Mutating a minibinder against a polymerase beta nucleotidyltransferase domain-containing protein

The target is a polymerase beta nucleotidyltransferase domain-containing protein from Pseudomonadota.

Target sequence: MNIEDMKNAVAKWAVTEPIIRKAYVFGSRVRGTHKPNSDLDVAVEIYTLLGDENPLTTWICEAQRLKASIAGIVPMIIDLYWYGGAIETPCVHAGLQDGNIMVFDAEAALPT

Starting binder sequence: SEEKRREAREILRLLAALLEGDDEKEILEALRREVRFFKDPELKRFLLRMLEFIEKGRIKLSSKRRNIFYEGIMEEFEESFSKA

Predicted starting complex, target first:
């Protein structure tokens, strides 16, 4: 599966998940240092669900459902990470800084 | 390892008790101690942040969502162990 196919598959998944604000691919497959069987690293920024006071709570409660849904759509083994910014998730932040492609942005606007 | 799994089980047991609402301050302090000795730095930071939010009253769960929350934390441990 080439990088364009991976980008499109992850974007297709993200469209089906209303809580996804942004999605990125990153890691060895983006840097070109991967092996043929390497996982695809995916990071997501999420909205906080109504009733939760922070996205950490939402992630803890939704992570397994999200991991199951992306596995059902993207034909690769996915490492799915919550990205809460540089302060909350510094290791994911560093991974994104090393190379990422944003593949979905729920707020990328056409005016409505 | 069996030691890491025993540590995780103790953390999960304390978390279950905390979510039931009994002796919250004492349980929270015991949880913080157990998490500080945890060796995985990413998971440790994640758990310490979770405990900070619990202490500040920023994690409010219906009884239905408590089980989902608990299982979410359990799965974070299982994923950490599978990558180690």
């Amino acid at each position: 599966m080439n990088i364009e196919d991976m980008k499109n598959a992850v974007a297709k998944w993200a469209v089906t998940e209303p809580i996804i604000r942004k999605a990125y691919v990153f890691g060895s497959r983006v840097r070109g240092t991967h092996k043929p069987n390497s996982d695809l690293d995916v990071a997501v920024e999420i909205y906080t669900l109504l009733g939760d006071e922070n996205p950490l709570t939402t992630w803890i409660c939704e992570a397994q459902r999200l991991k199951a849904s992306i596995a059902g759509i993207v034909p690769m083994i996915i490492d799915l990470y919550w990205y809460g910014g540089a302060i909350e998730t510094p290791c994911v932040h560093a991974g994104l800084q090393d190379g990422n492609i944003m593949v979905f942005d729920a707020e990328a606007a056409l005016p409505t | 390892s069996e030691e890491k799994r025993r540590e995780a089980r103790e953390i999960l047991r304390l978390l279950a008790a905390l979510l039931e609402g009994d002796d919250e301050k004492e349980i929270l302090e015991a949880l913080r101690r157990e998490v500080r000795f945890f060796k995985d730095p990413e998971l440790k930071r994640f758990l310490l942040r979770m405990l900070e939010f619990i202490e500040k009253g920023r994690i409010k769960l219906s009884s239905k969502r408590r089980n989902i929350f608990y299982e979410g934390i359990m799965e974070e441990f299982e994923e950490s162990f599978s990558k180690a």

Nothing here has been tested at the bench: the structures and all effects on binding are computed predictions.

Round 1. Glu76→Pro, in helix 4 of the binder, is predicted to bind far more weakly than the starting design, our first incumbent. The glutamate only grazes the target's Trp59 and Lys67, yet the variant cannot be placed with confidence. Proline has no backbone NH to donate, so it probably distorts a helix that supplies much of the interface.

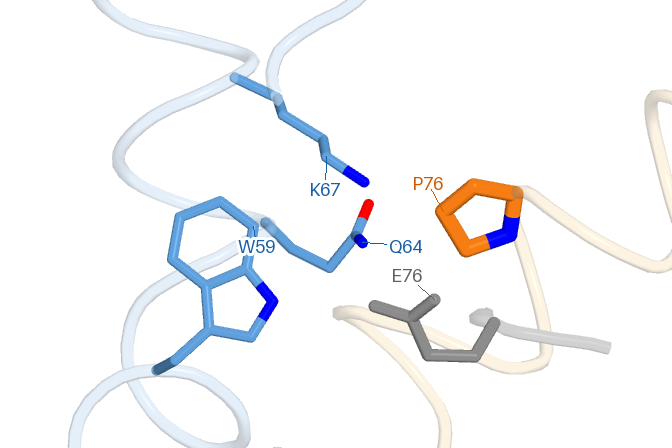
Glu76→Pro overlaid on the earlier pose near target Trp59, Gln64 and Lys67, with the old side chain gray, the new one orange and target residues blue. Dashes in these pictures mark polar contacts in a single prediction; the discussion ignores those that don't recur across predictions.

Round 2. Leu61→Glu, in the binder's loop between helices 3 and 4, is expected to hurt. The leucine brushes target Thr57 and Cys61, whereas the glutamate finds no stable partner. Binder Met50, Arg58 and Glu76 pick up packing, but Phe46 leaves target Leu56 and Trp59, and Arg58 loses its backbone hydrogen bond to target Asn54. The added charge may reseat the loop and shift the interface with it.

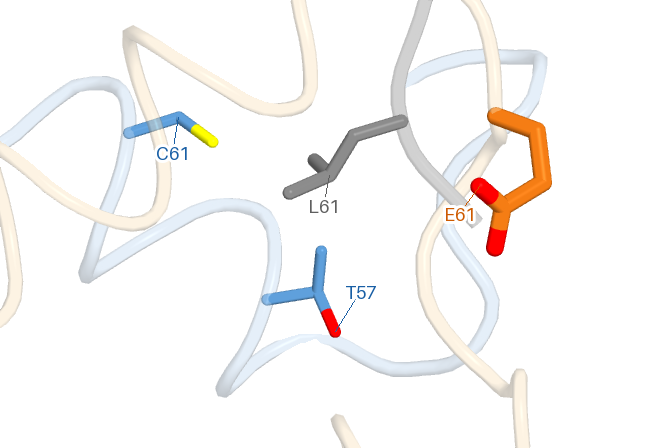
Leu61→Glu beside target Thr57 and Cys61.

Round 3. With Glu42→Val, in helix 3, predicted binding is sharply reduced. The glutamate lies against target Cys91, and with valine no reliable pose emerges. Glutamate suits the first turn of a helix, where this residue sits, so a β-branched replacement may cost local structure as well as the contact.

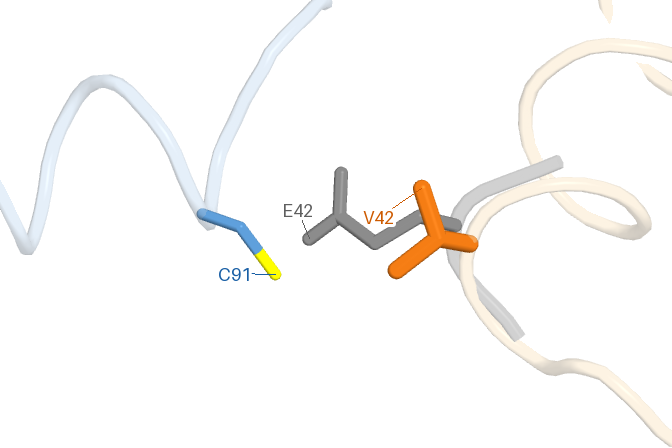
Glu42→Val overlaid on the earlier pose, with target Cys91.

Round 4. Met50→Ala, further along helix 3, is inferior by the score. Both side chains make only glancing contact with target Leu56 and Ile60, but in the variant binder Phe46 comes off target Trp59 and the Arg58 backbone bond to target Asn54 disappears. Methionine's bulk probably supports its neighbours around this hydrophobic patch.

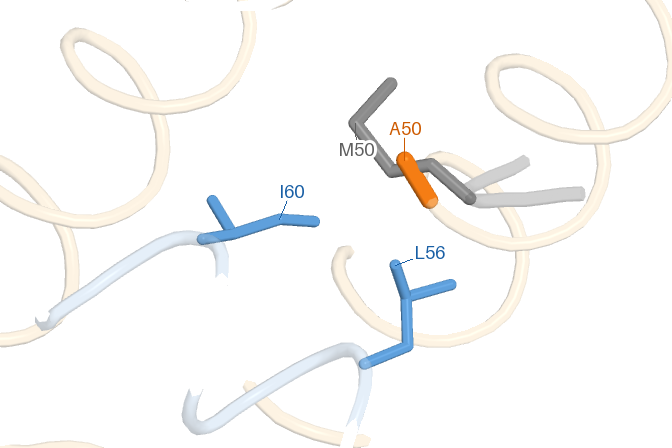
Met50→Ala facing target Leu56 and Ile60.

Round 5. Arg49→His, also in helix 3, leaves predicted binding essentially unchanged. Arginine rests on target Leu56 and forms a salt bridge with Glu88. Histidine keeps the Leu56 contact, and both packs against Glu88 and hydrogen-bonds to it, so a polar ring can apparently stand in for the charge. The incumbent keeps arginine.

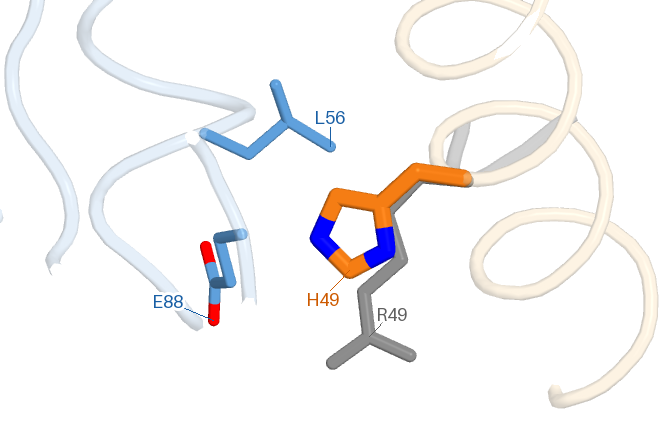
Arg49→His with target Leu56 and Glu88.

Round 6. Arg65→Glu, in helix 4, is expected to hurt badly. The arginine pairs with the target's Asp52 and Glu62 while lying against Cys61. Reversing the charge would put a carboxylate among carboxylates, and that repulsion is the likely reason the model no longer settles on a pose.

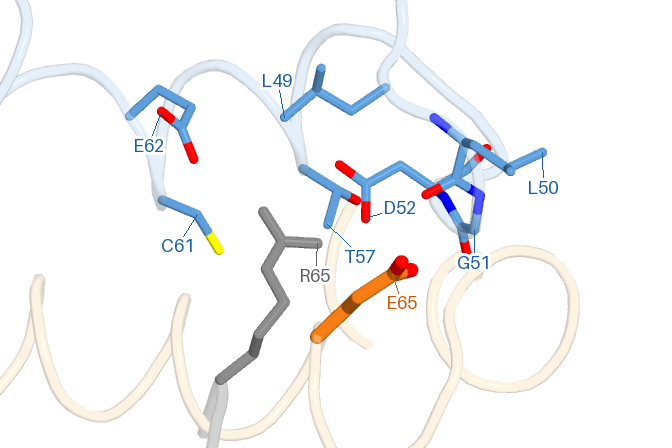
Arg65→Glu overlaid on the earlier pose, with target residues including Asp52, Cys61 and Glu62.

Round 7. Glu42→Trp, in helix 3, is predicted to bind more weakly. The glutamate's contact with target Cys91 again gives way to an uncertain pose, although the penalty is smaller than with valine. Since small and large hydrophobic replacements both lose ground, this spot may prefer a flexible, polar side chain.

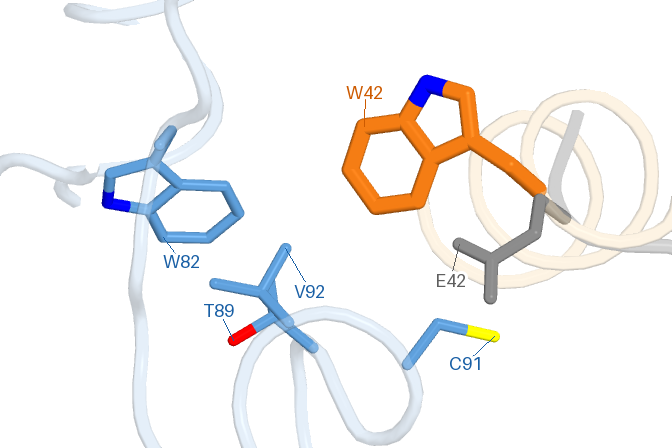
Glu42→Trp near target Trp82, Thr89, Cys91 and Val92.

Round 8. Predicted binding is reduced by Ile59→Arg, in the loop. Isoleucine lightly touches target Asn54 and Thr57, while arginine only skims Glu53, forming no salt bridge. Elsewhere, binder Arg49 gains a hydrogen bond to the Glu88 backbone, Met50 meets Leu56 and Phe69 meets Thr57. Against that, binder Glu42, Arg45 and Phe46 come away from Cys91, Pro90 and Leu56, respectively. Isoleucine may help set the loop's shape, and through it the position of helix 3.

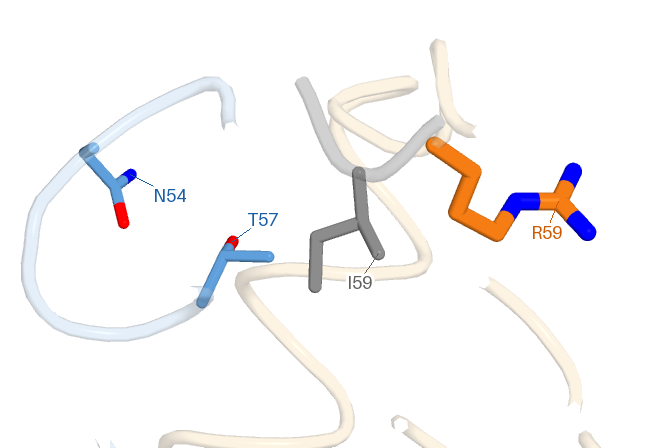
Ile59→Arg beside target Asn54 and Thr57.

Round 9. Lys83→Arg, near the binder's C-terminus in helix 4, is predicted to bind more tightly. Lysine forms a salt bridge with target Asp79, whereas arginine holds no persistent contact with the target at all. The contacts do not explain the gain, though they suggest the bridge is dispensable. This variant becomes the incumbent, and Arg83 is carried forward.

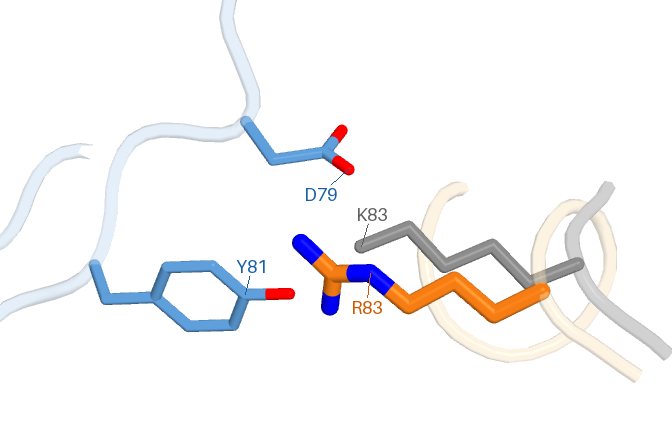
Lys83→Arg near target Asp79 and Tyr81.

Round 10. Ile68→Lys, in helix 4, is inferior to the new incumbent by the score. Like isoleucine, lysine packs against target Cys61, and it adds a salt bridge to Glu62. Binder Arg65 already serves that glutamate, so the extra charge may offer too little to repay the loss of a compact hydrophobic side chain.

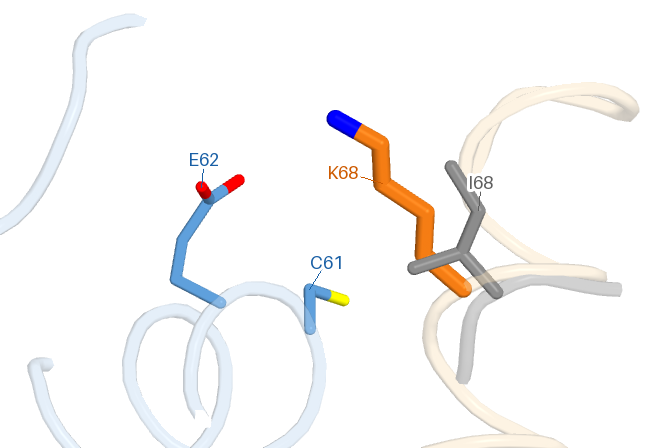
Ile68→Lys with target Cys61 and Glu62.

Round 11. Ile68→Pro, at the same position, is predicted to bind much more weakly. Isoleucine's packing on target Cys61 is replaced by no dependable arrangement. Lysine at least preserves the helix, whereas proline probably bends it between binder Arg65 and Phe69, both of which engage the target.

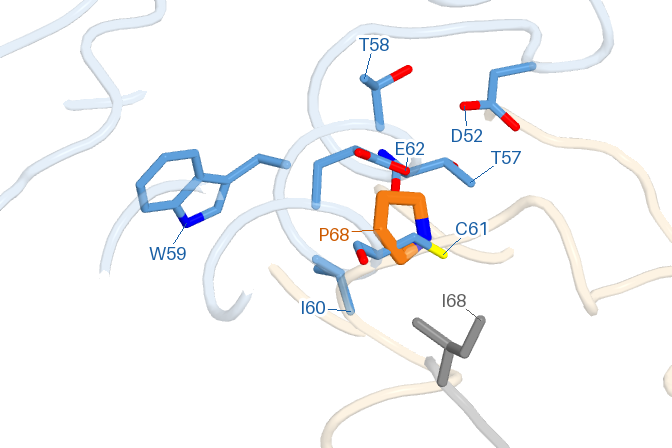
Ile68→Pro overlaid on the earlier pose, with target residues including Thr57, Ile60, Cys61 and Glu62.

Round 12. For Phe46→Tyr, in helix 3, predicted binding is greatly reduced. The phenylalanine nestles against the target's Leu56, Trp59 and Ile60, and adding just a hydroxyl leaves the docking uncertain. The site is presumably too snug or too nonpolar for a group that needs both room and a hydrogen-bond partner.

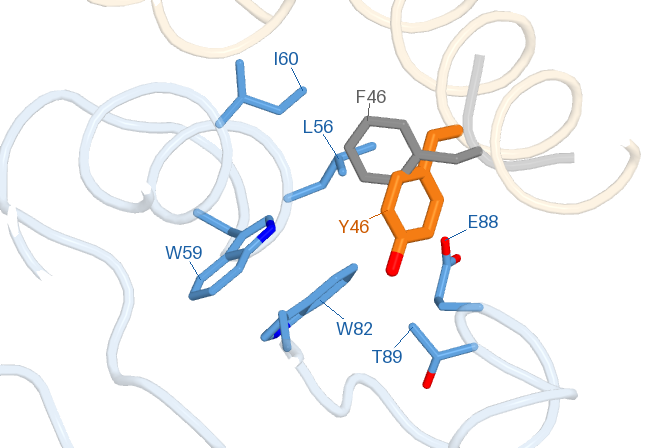
Phe46→Tyr among target residues including Leu56, Trp59, Ile60 and Trp82.

Round 13. Ile59→Leu, in the loop, is expected to hurt severely. Isoleucine's slight contacts with target Asn54 and Thr57 cannot account for the loss of a trustworthy pose on swapping it for its isomer. Taken with the arginine result, this suggests that the loop depends on isoleucine's β-branched shape, and that hydrophobicity alone is insufficient.

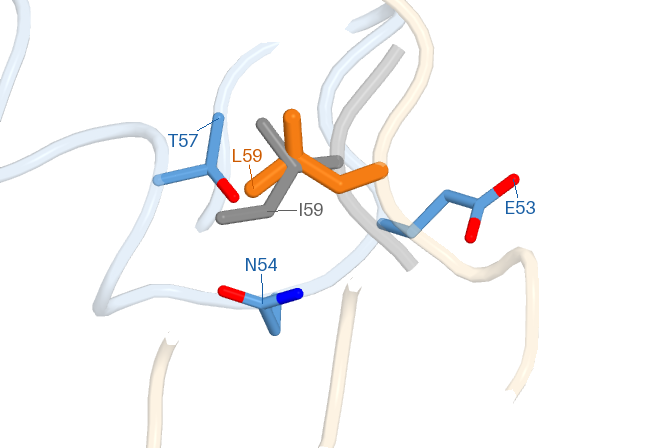
Ile59→Leu near target Glu53, Asn54 and Thr57.

Round 14. Glu79→Asn, late in helix 4, is about level with the incumbent by the score. The glutamate's salt bridge with target Lys67 dwindles to a faint touch, and binder Arg65 also loses its pairing with target Glu62. Those ion pairs seem to contribute little, perhaps because water competes for them. Glu79 stays.

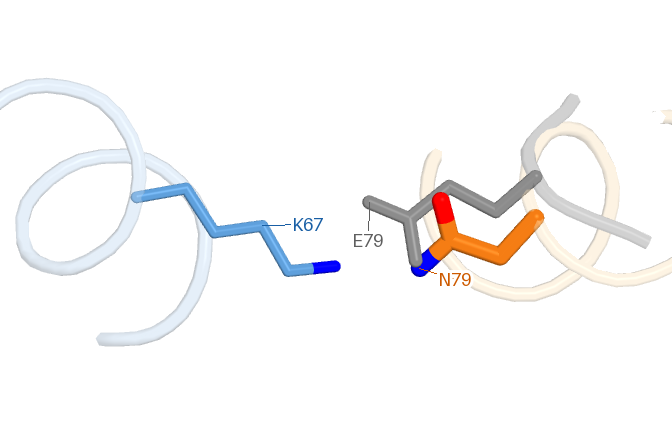
Glu79→Asn beside target Lys67.

Round 15. Phe69→Ile, in helix 4, is predicted to weaken binding substantially. The phenylalanine covers target Ile60 and Cys61, and with isoleucine the model cannot place the binder convincingly. A shorter, branched side chain probably lacks the reach and flat face needed to cover that part of the target helix.

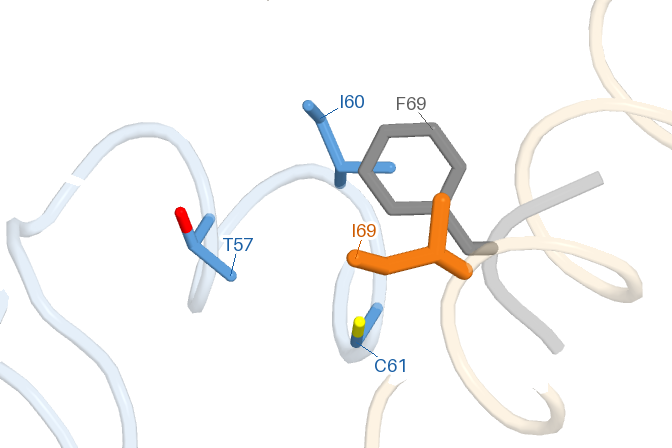
Phe69→Ile facing target Thr57, Ile60 and Cys61.

Round 16. Glu75→Arg, also in helix 4, is far inferior by the score. The glutamate lies against target Gln64, while the arginine variant has no well-defined pose. The lost packing alone seems too modest an explanation; a longer, positive side chain may also be repelled by target Lys67, one turn along from Gln64.

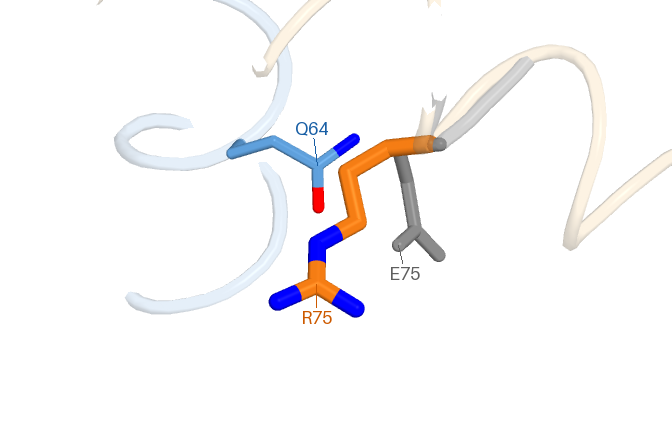
Glu75→Arg next to target Gln64.

Round 17. Predicted binding falls steeply with Phe46→Pro, in helix 3. The ring that sits on target Leu56, Trp59 and Ile60 is gone, and no credible complex is found. Proline probably disrupts the helix too, but since tyrosine also fares very poorly, the fit of phenylalanine itself appears to matter.

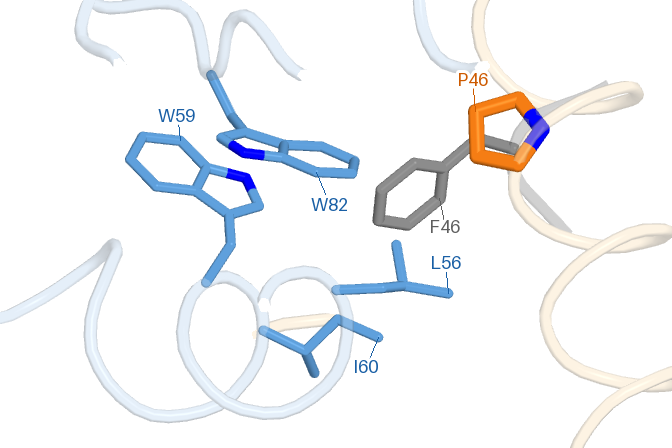
Phe46→Pro overlaid on the earlier pose, with target Leu56, Trp59, Ile60 and Trp82.

Round 18. Gly72→Met, in the middle of helix 4, is expected to hurt a great deal. Glycine just reaches target Ile60, and with methionine the binder's placement becomes doubtful. The helices probably approach so closely here that a long side chain would wedge them apart.

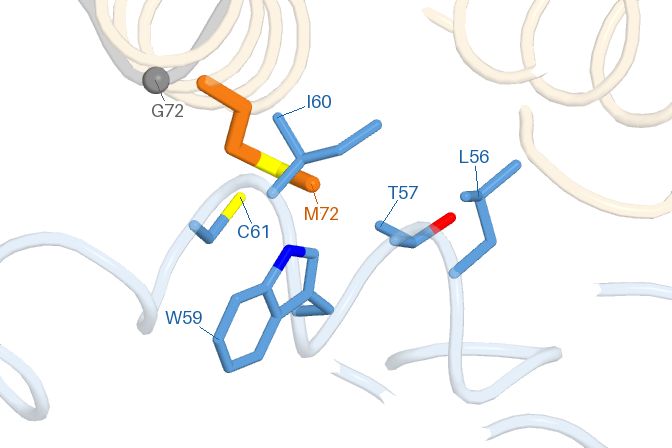
Gly72→Met overlaid on the earlier pose, with target residues including Leu56, Trp59 and Ile60.

Round 19. Arg45→Ile, in helix 3, is predicted to bind much more tightly. Arginine packs on target Pro90 and hydrogen-bonds to the backbone of Ile87; isoleucine gives up that bond but keeps the packing. Binder Pro41 now settles against target Cys91, while binder Lys60 loses its salt bridge to Glu53. A compact hydrophobic side chain plausibly matches the proline ring better and lets the start of helix 3 draw closer. The mutation is kept.

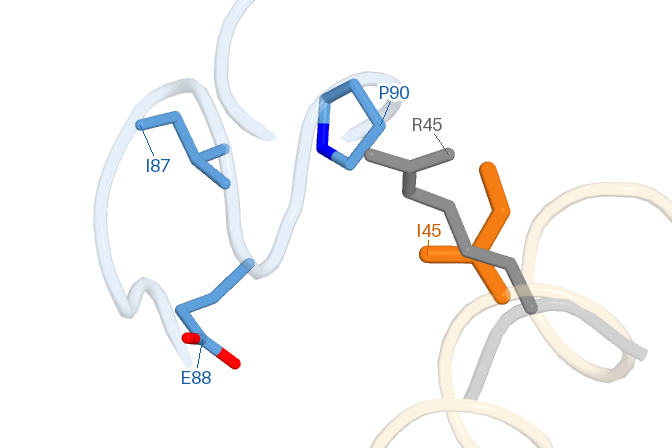
Arg45→Ile with target Ile87, Glu88 and Pro90.

The best design overall carries Lys83→Arg and Arg45→Ile. It is far superior to the starting design by the score, and its interface is modelled with confidence.

Final binder sequence: SEEKRREAREILRLLAALLEGDDEKEILEALRREVRFFKDPELKIFLLRMLEFIEKGRIKLSSKRRNIFYEGIMEEFEESFSRA

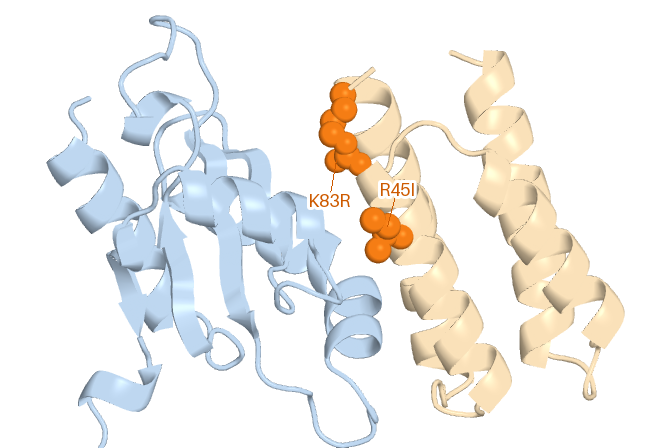
The whole final complex, with the target pale blue, the binder pale orange and the side chains that differ from the start shown as orange spheres.

For this target, the predictions favor close hydrophobic packing on the helix bearing Leu56, Trp59, Ile60 and Cys61. Binder Phe46, which also reaches target Trp82 in the final model, and Phe69 are best left as phenylalanines. They are backed by Met50 and Ile68, with Phe53 and Ile73 contributing contacts not tested by mutation. Against target Pro90 and Cys91, the preference is for a compact hydrophobe at binder position 45 and the polar Glu42 beside it.

Around that core, the predictions favor a positive Arg65 facing target Asp52 and Glu62, and Glu75 facing Gln64 and Lys67. Binder position 49 accepts arginine or histidine opposite target Glu88, position 79 accepts glutamate or asparagine, and position 83 prefers arginine to lysine for reasons that remain unclear. Binder Ile59, Leu61 and Gly72 are worth keeping despite their slight contacts, probably for loop shape and close approach. The changes to avoid are proline within the interface helices, charge reversal at 65 or 75, a hydroxyl at 46, bulk at 72, and trading hydrophobic packing for an extra salt bridge.